The binder covered a tyrosine-rich strand on a bacterial SH3 domain-containing protein, along with neighbouring strands and loops and an extended segment near the target's N-terminus.

Target sequence: MIFAVSLFAFGGSASAATFTPKAEPDVSILASGGTVGIYGANMRSCSKVSCSTITTFSSGKTITGTWVTGEYVQGHYTNSDKWLKVTYAGATGFVSVTTLSYYYGL

Starting minibinder, 72 residues: SNFHFNLPAGLSPQEMMKKMEEQVEEQDSPLAEKFLEEFKKAVQEKSGGVMTAREFHELMAEHHADFLKRNQ

The predicted pose of the binder on its target:
Amino acid sequence: MIFAVSLFAFGGSASAATFTPKAEPDVSILASGGTVGIYGANMRSCSKVSCSTITTFSSGKTITGTWVTGEYVQGHYTNSDKWLKVTYAGATGFVSVTTLSYYYGL
Amino acid sequence: SNFHFNLPAGLSPQEMMKKMEEQVEEQDSPLAEKFLEEFKKAVQEKSGGVMTAREFHELMAEHHADFLKRNQ
Repeated sequence: MIFAVSLFAFGGSASAATFTPKAEPDVSILASGGTVGIYGANMRSCSKVSCSTITTFSSGKTITGTWVTGEYVQGHYTNSDKWLKVTYAGATGFVSVTTLSYYYGL
Repeated sequence: SNFHFNLPAGLSPQEMMKKMEEQVEEQDSPLAEKFLEEFKKAVQEKSGGVMTAREFHELMAEHHADFLKRNQ
């Protein structure tokens, strides 16, 4: 059985990611945002759960904005008092970080 | 079974990838492991690993949304 040894060699690609630094444009604003998880997210009129819902985001929606402190919420992914201030479709609102399965810049 | 990631401000792409690896280990989730392995491939295929922090976040957001659709 000689074929088995030869075939294993072709599958040896490394899966580890490597990074090479790349010069960024001269920007003063740090990116902040995240992705709405499987439970969806409300964009609310203020950073409290009692505030009215302006619109909703479905699972997988990406949003960007600035982090602010608001009402503390216990959520599925995290417990936090951080909210993402978002401008969407001409309106400004607030999304609890606890609805995001991925978030960055905090 | 949920999985999630958070990446603090001020990290390089290399540091962010290391942070994600740590979070996969902490979550002990087959879905998080699958996501990480697919994301590493996406990083290499997109740019050969040459990217800024902003580009890392954009790719992560894209891949995460696509992954959720495929694995519901």

At the start, the binder's short strand, F5 to L7, paired with target S101 to G105. Its third helix lay across target Y102 and Y104, and all three helices contributed side chains around target F19. The structures and binding effects described here may be plausible, but all were computed and none was measured.

## Variant 1: N2E/F5P

N2E/F5P sharply decreased predicted affinity relative to the starting design. Binder N2 had hydrogen-bonded to target Y39, while the F5 backbone paired with target S101 and Y103. The variant had no reliable modelled pose. Proline lacks the amide hydrogen used in strand pairing, making F5P a likely cause, although N2E was not tested separately.

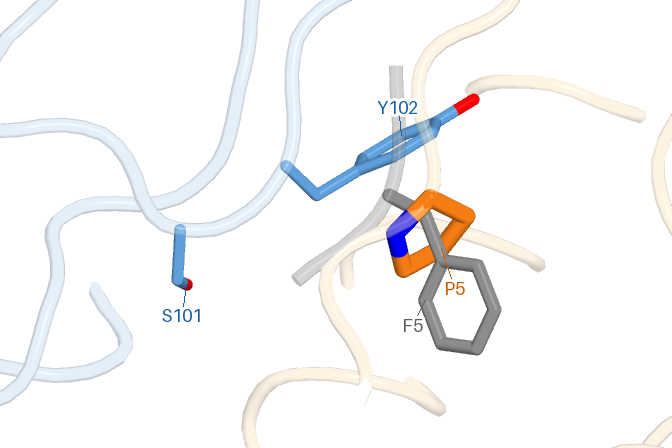
F5P beside target S101 and Y102, with the old side chain gray, the new one orange and target residues blue. The close-ups each come from a single predicted structure, whose polar contacts are dashed; a bond that most other predictions lack is treated as absent in the text.

## Variant 2: H4R/M60W

Predicted affinity fell steeply with H4R/M60W. Binder H4, just before the strand, had rested against target Y77 and S101, and M60, in helix 3, against target Y102. Both replacements were larger and may not have fitted, but the pose was too uncertain to tell.

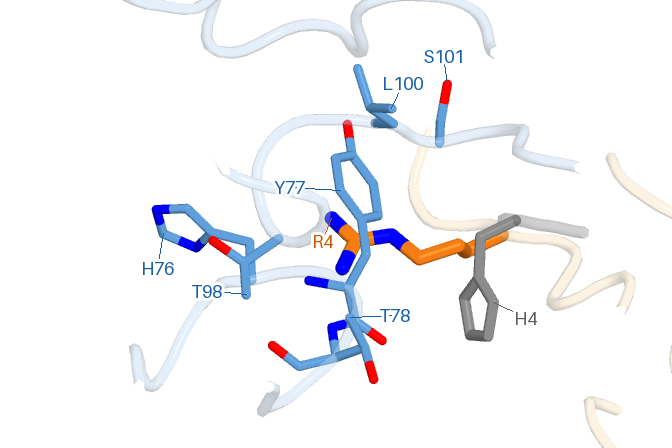
H4R laid onto the earlier pose, near target H76, Y77 and S101.

## Variant 3: V43I/M60F

V43I/M60F also produced a large decrease in predicted affinity. V43, in helix 2, had touched target F19, and no dependable pose remained. Two variants had now placed an aromatic ring at binder position 60, suggesting that flexible methionine suited the space beside target Y102 better, though each carried a second mutation.

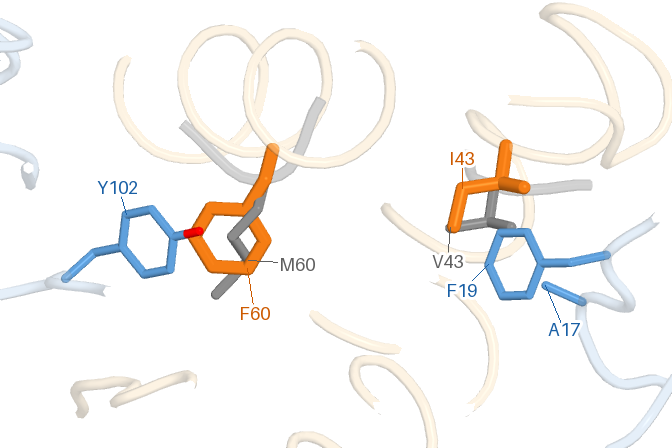
V43I and M60F with target A17, F19 and Y102.

## Variant 4: R54N

R54N increased predicted affinity and became the current lead. In helix 3, arginine had only grazed target E24, whereas asparagine packed against target V27. Elsewhere, binder N6 gained a hydrogen bond to target Y103, and N2 lost its contacts with target Y39. The shorter side chain may have let the target's extended segment settle against the helix.

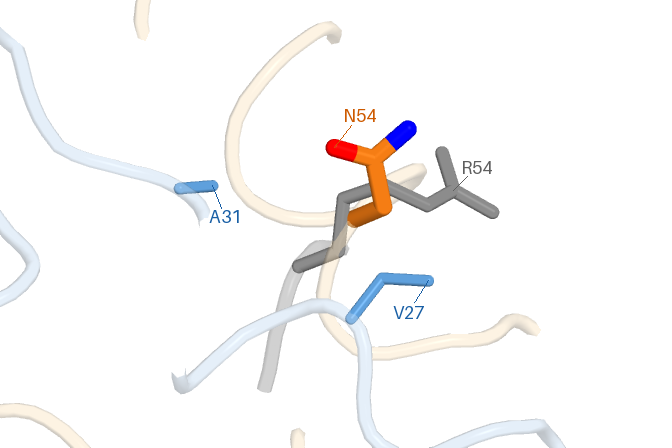
R54N near target V27 and A31.

## Variant 5: A9E/E25R

Adding A9E/E25R to the new lead greatly decreased predicted affinity. A9, in the loop after the binder's strand, had nestled against target G105 and shared a backbone hydrogen bond with target L106. E25, in helix 1, had no persistent partner. The variant could not be placed reliably, perhaps because a larger, charged residue at position 9 disturbed the end of the strand pairing.

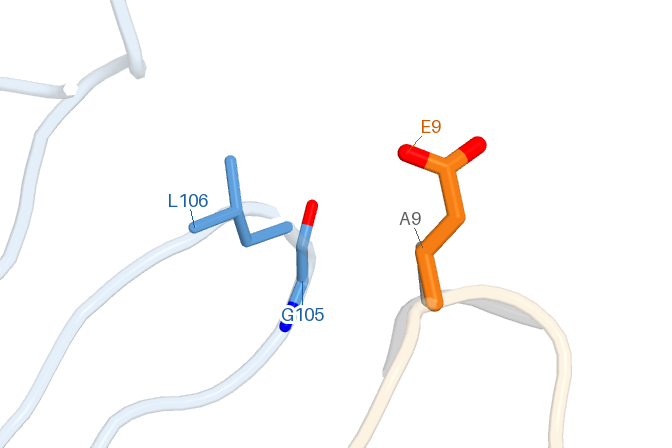
A9E beside target G105 and L106.

## Variant 6: Q14E/H57I

With Q14E/H57I, predicted affinity increased, and both mutations joined R54N in the current lead. Position 14, in helix 1, still touched target F19. In helix 3, I57 lay against target Y104 as histidine had, and a hydrogen bond to target Y102 persisted through the backbone. Binder L7 gained contact with target Y104, and N2 recovered target Y39. Isoleucine may have completed a nonpolar patch with L7, but neither mutation was tested alone.

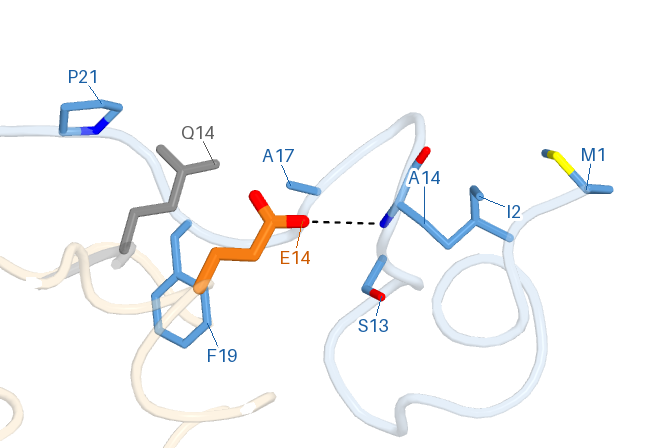
Q14E with nearby target residues including A17, F19 and P21.

## Variant 7: K40V/I57M

K40V/I57M decreased predicted affinity. In helix 2, K40 had lacked a stable contact, while valine reached target S15. M57 kept isoleucine's interactions with target Y102 and Y104, so the contacts did not explain the decline.

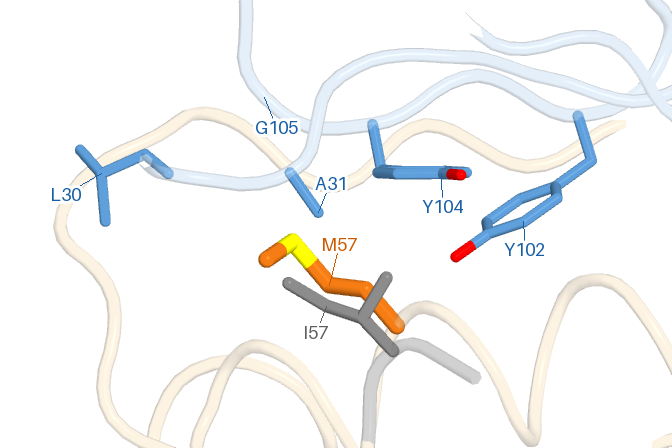
I57M among target L30, Y102 and Y104.

## Variant 8: L7Q

The single mutation L7Q caused a steep decrease in predicted affinity. This strand leucine had packed against target Y102 and Y104 while its backbone paired with target Y103 and G105. With glutamine, no trustworthy pose emerged. Glutamine can form the same backbone bonds, so the loss probably came from putting a polar amide where the tyrosine rings favored a hydrophobic group.

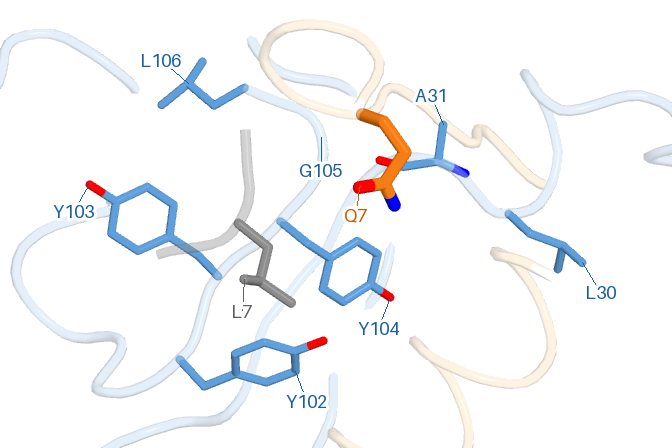
L7Q laid onto the earlier pose, near target L30, Y102 and Y104.

## Variant 9: M17L/F56Q

Predicted affinity decreased with M17L/F56Q. In helix 1, L17 met target F19 more fully than methionine had. In helix 3, Q56 still touched that ring, while binder N2 stopped packing against target Y39. Swapping an aromatic partner of F19 for a polar one plausibly weakened the interaction even though the contact survived.

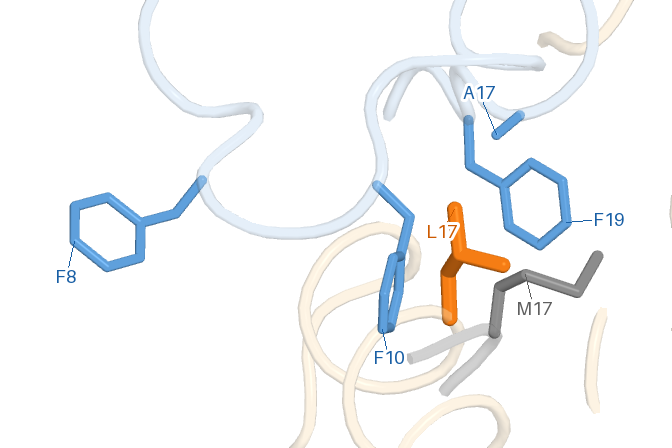
M17L near target F8, F10, A17 and F19.

## Variant 10: M17R/T52E

M17R/T52E left predicted affinity essentially unchanged, and the current lead stayed. M17 had brushed target F19, and loop residue T52 had lain against target K22 and E24. Neither replacement held a steady contact, so these interactions seemed dispensable. Tolerance of arginine at position 17 also pointed tentatively to F56Q as the previous variant's problem.

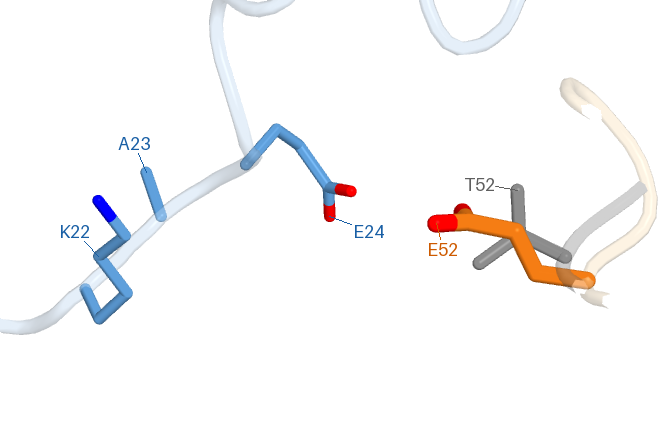
T52E beside target K22, A23 and E24.

## Variant 11: E14W/G49L

E14W/G49L lowered predicted affinity. Binder E14 had packed against target F19, and G49, in the loop between helices 2 and 3, had lightly touched target F19 and T20. Despite their hydrophobic bulk, neither replacement found a lasting partner. Leucine may also have restricted a loop shape that glycine allowed.

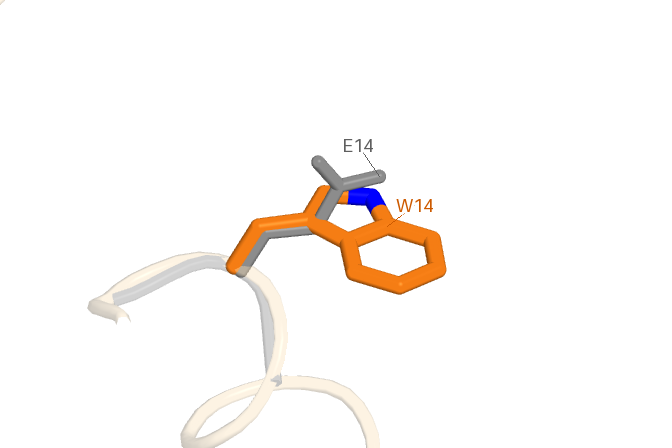
E14W with the old binder laid onto the new pose and no target residue close enough to draw.

## Variant 12: N2G/K40V

Predicted affinity held about level with N2G/K40V, which was not kept. Glycine gave up N2's hydrogen bond and packing with target Y39 and only grazed target Y77. Binder H4 gained a hydrogen bond to the Y77 backbone, possibly compensating. V40, like lysine, had no regular partner, and its tolerance here made I57M the likelier cause of the decrease in variant 7.

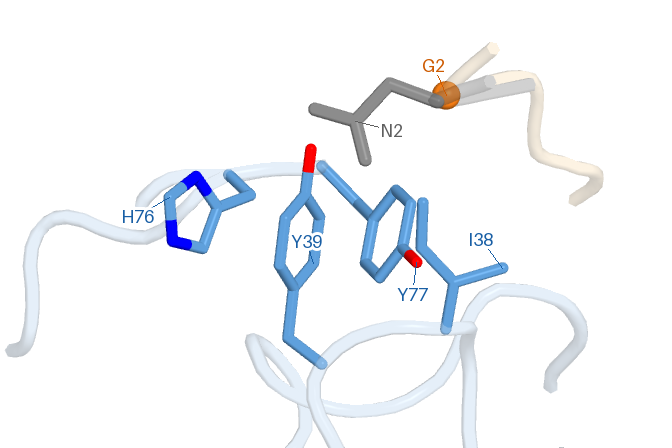
N2G near target I38, Y39, H76 and Y77.

## Variant 13: E25K

E25K made no appreciable difference to predicted affinity and was not carried forward. Neither side chain engaged the target consistently. Because this helix 1 position accepted a charge reversal, A9E looked the more probable source of the loss in variant 5.

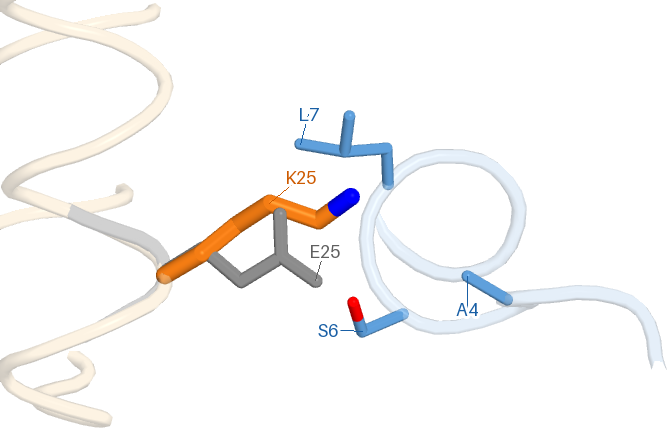
E25K with the old binder laid onto the new pose, near target A4, S6 and L7.

## Variant 14: A61P/L68I

A large decrease in predicted affinity followed A61P/L68I. Both sites lay in helix 3, where A61 had sat against target Y102 and L68 had skimmed a surface including target T35 to I38. The variant's pose was unreliable. Proline interrupts helical hydrogen bonding and probably distorted this binding helix, although L68I may have contributed.

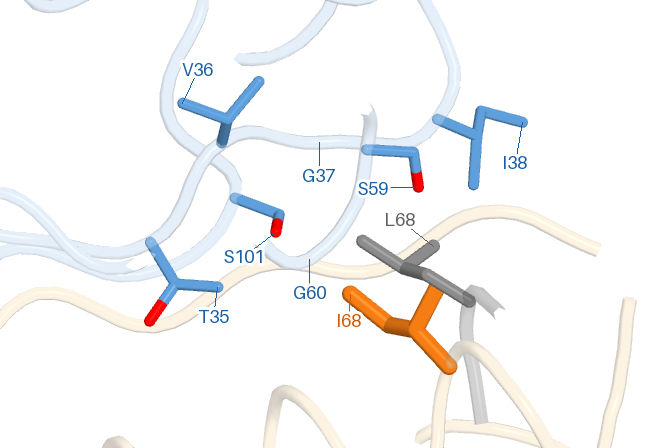
L68I near target T35 to I38, S59, G60 and S101.

## Variant 15: F3M/S12N

F3M/S12N increased predicted affinity and became the current lead. Both positions were in binder loops. M3 touched target Y77 and S101 only lightly, as phenylalanine had, while N12 made a glancing contact with target A23 that serine had lacked. These small differences did not explain the gain.

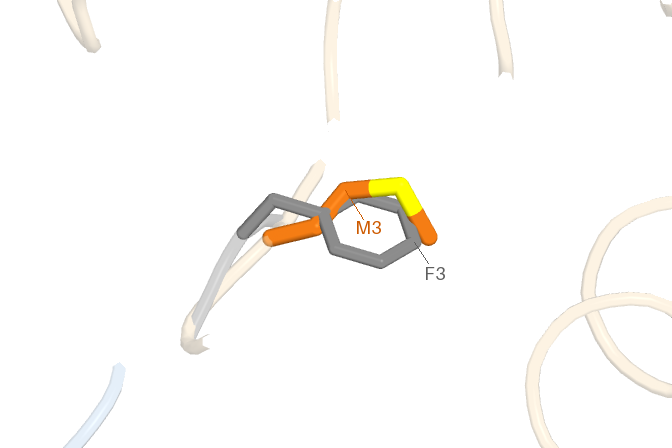
F3M with the old binder laid onto the new pose and no target residue near enough to show.

## Variant 16: F5R/E14T

Predicted affinity decreased sharply with F5R/E14T. In the current lead, the F5 backbone paired with target S101 and Y103, and E14 rested against target T20. The variant yielded no credible pose. Arginine can still pair through its backbone, so the phenylalanine side chain may have helped position the strand, but E14T could also have been responsible.

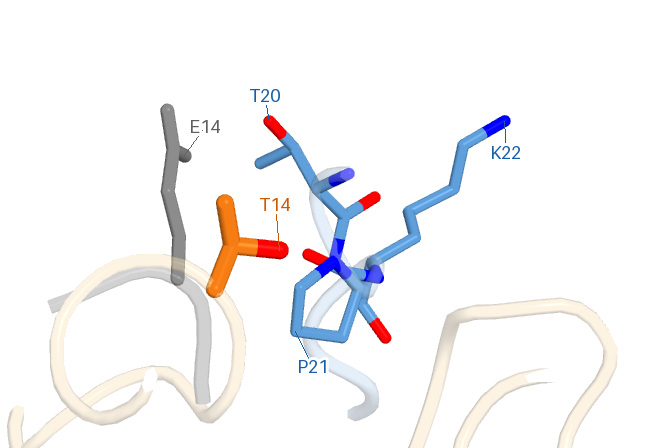
E14T laid onto the earlier pose, beside target T20, P21 and K22.

## The final design

The best design was variant 15, carrying F3M/S12N/Q14E/R54N/H57I. Its predicted affinity was far above that of the start, and its interface was modelled with confidence.

Final sequence: SNMHFNLPAGLNPEEMMKKMEEQVEEQDSPLAEKFLEEFKKAVQEKSGGVMTANEFIELMAEHHADFLKRNQ

The original strand pairing remained. Binder G49 and M51 now formed backbone hydrogen bonds along target K22 to E24, while N54 hydrogen-bonded to target D26 and packed against target L30.

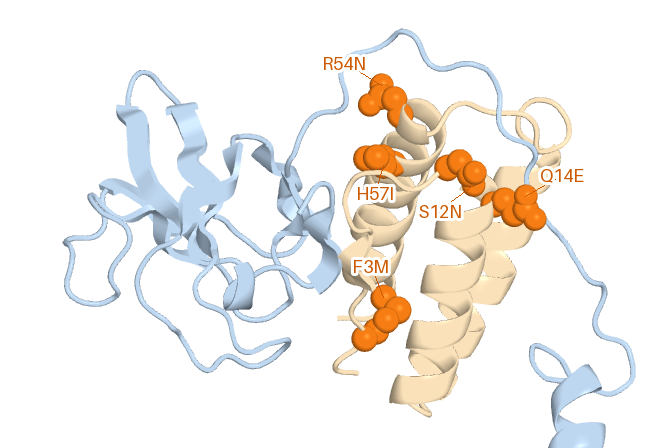
The final complex, with the target pale blue, the binder pale orange and side chains that differ from the start as orange spheres.

The predictions favored a binder strand paired along target S101 to G105, with a hydrophobic side chain at binder position 7 against target Y102 and Y104. They also favored asparagine over arginine at binder position 54. These two side-chain preferences rested on single mutations.

Paired mutations gave more tentative support to an unbroken helix 3 presenting I57, M60 and A61 to the same tyrosines, to aromatic F56 against target F19, and to keeping binder F5 and the small A9 and G49. Binder positions 2, 17, 25, 40 and 52 appeared more forgiving. For predicted affinity, the changes to avoid were a polar residue at position 7 and, less certainly, proline in the strand or helix 3, an aromatic ring at 60, a polar residue at 56, and a large charged residue at 5 or 9.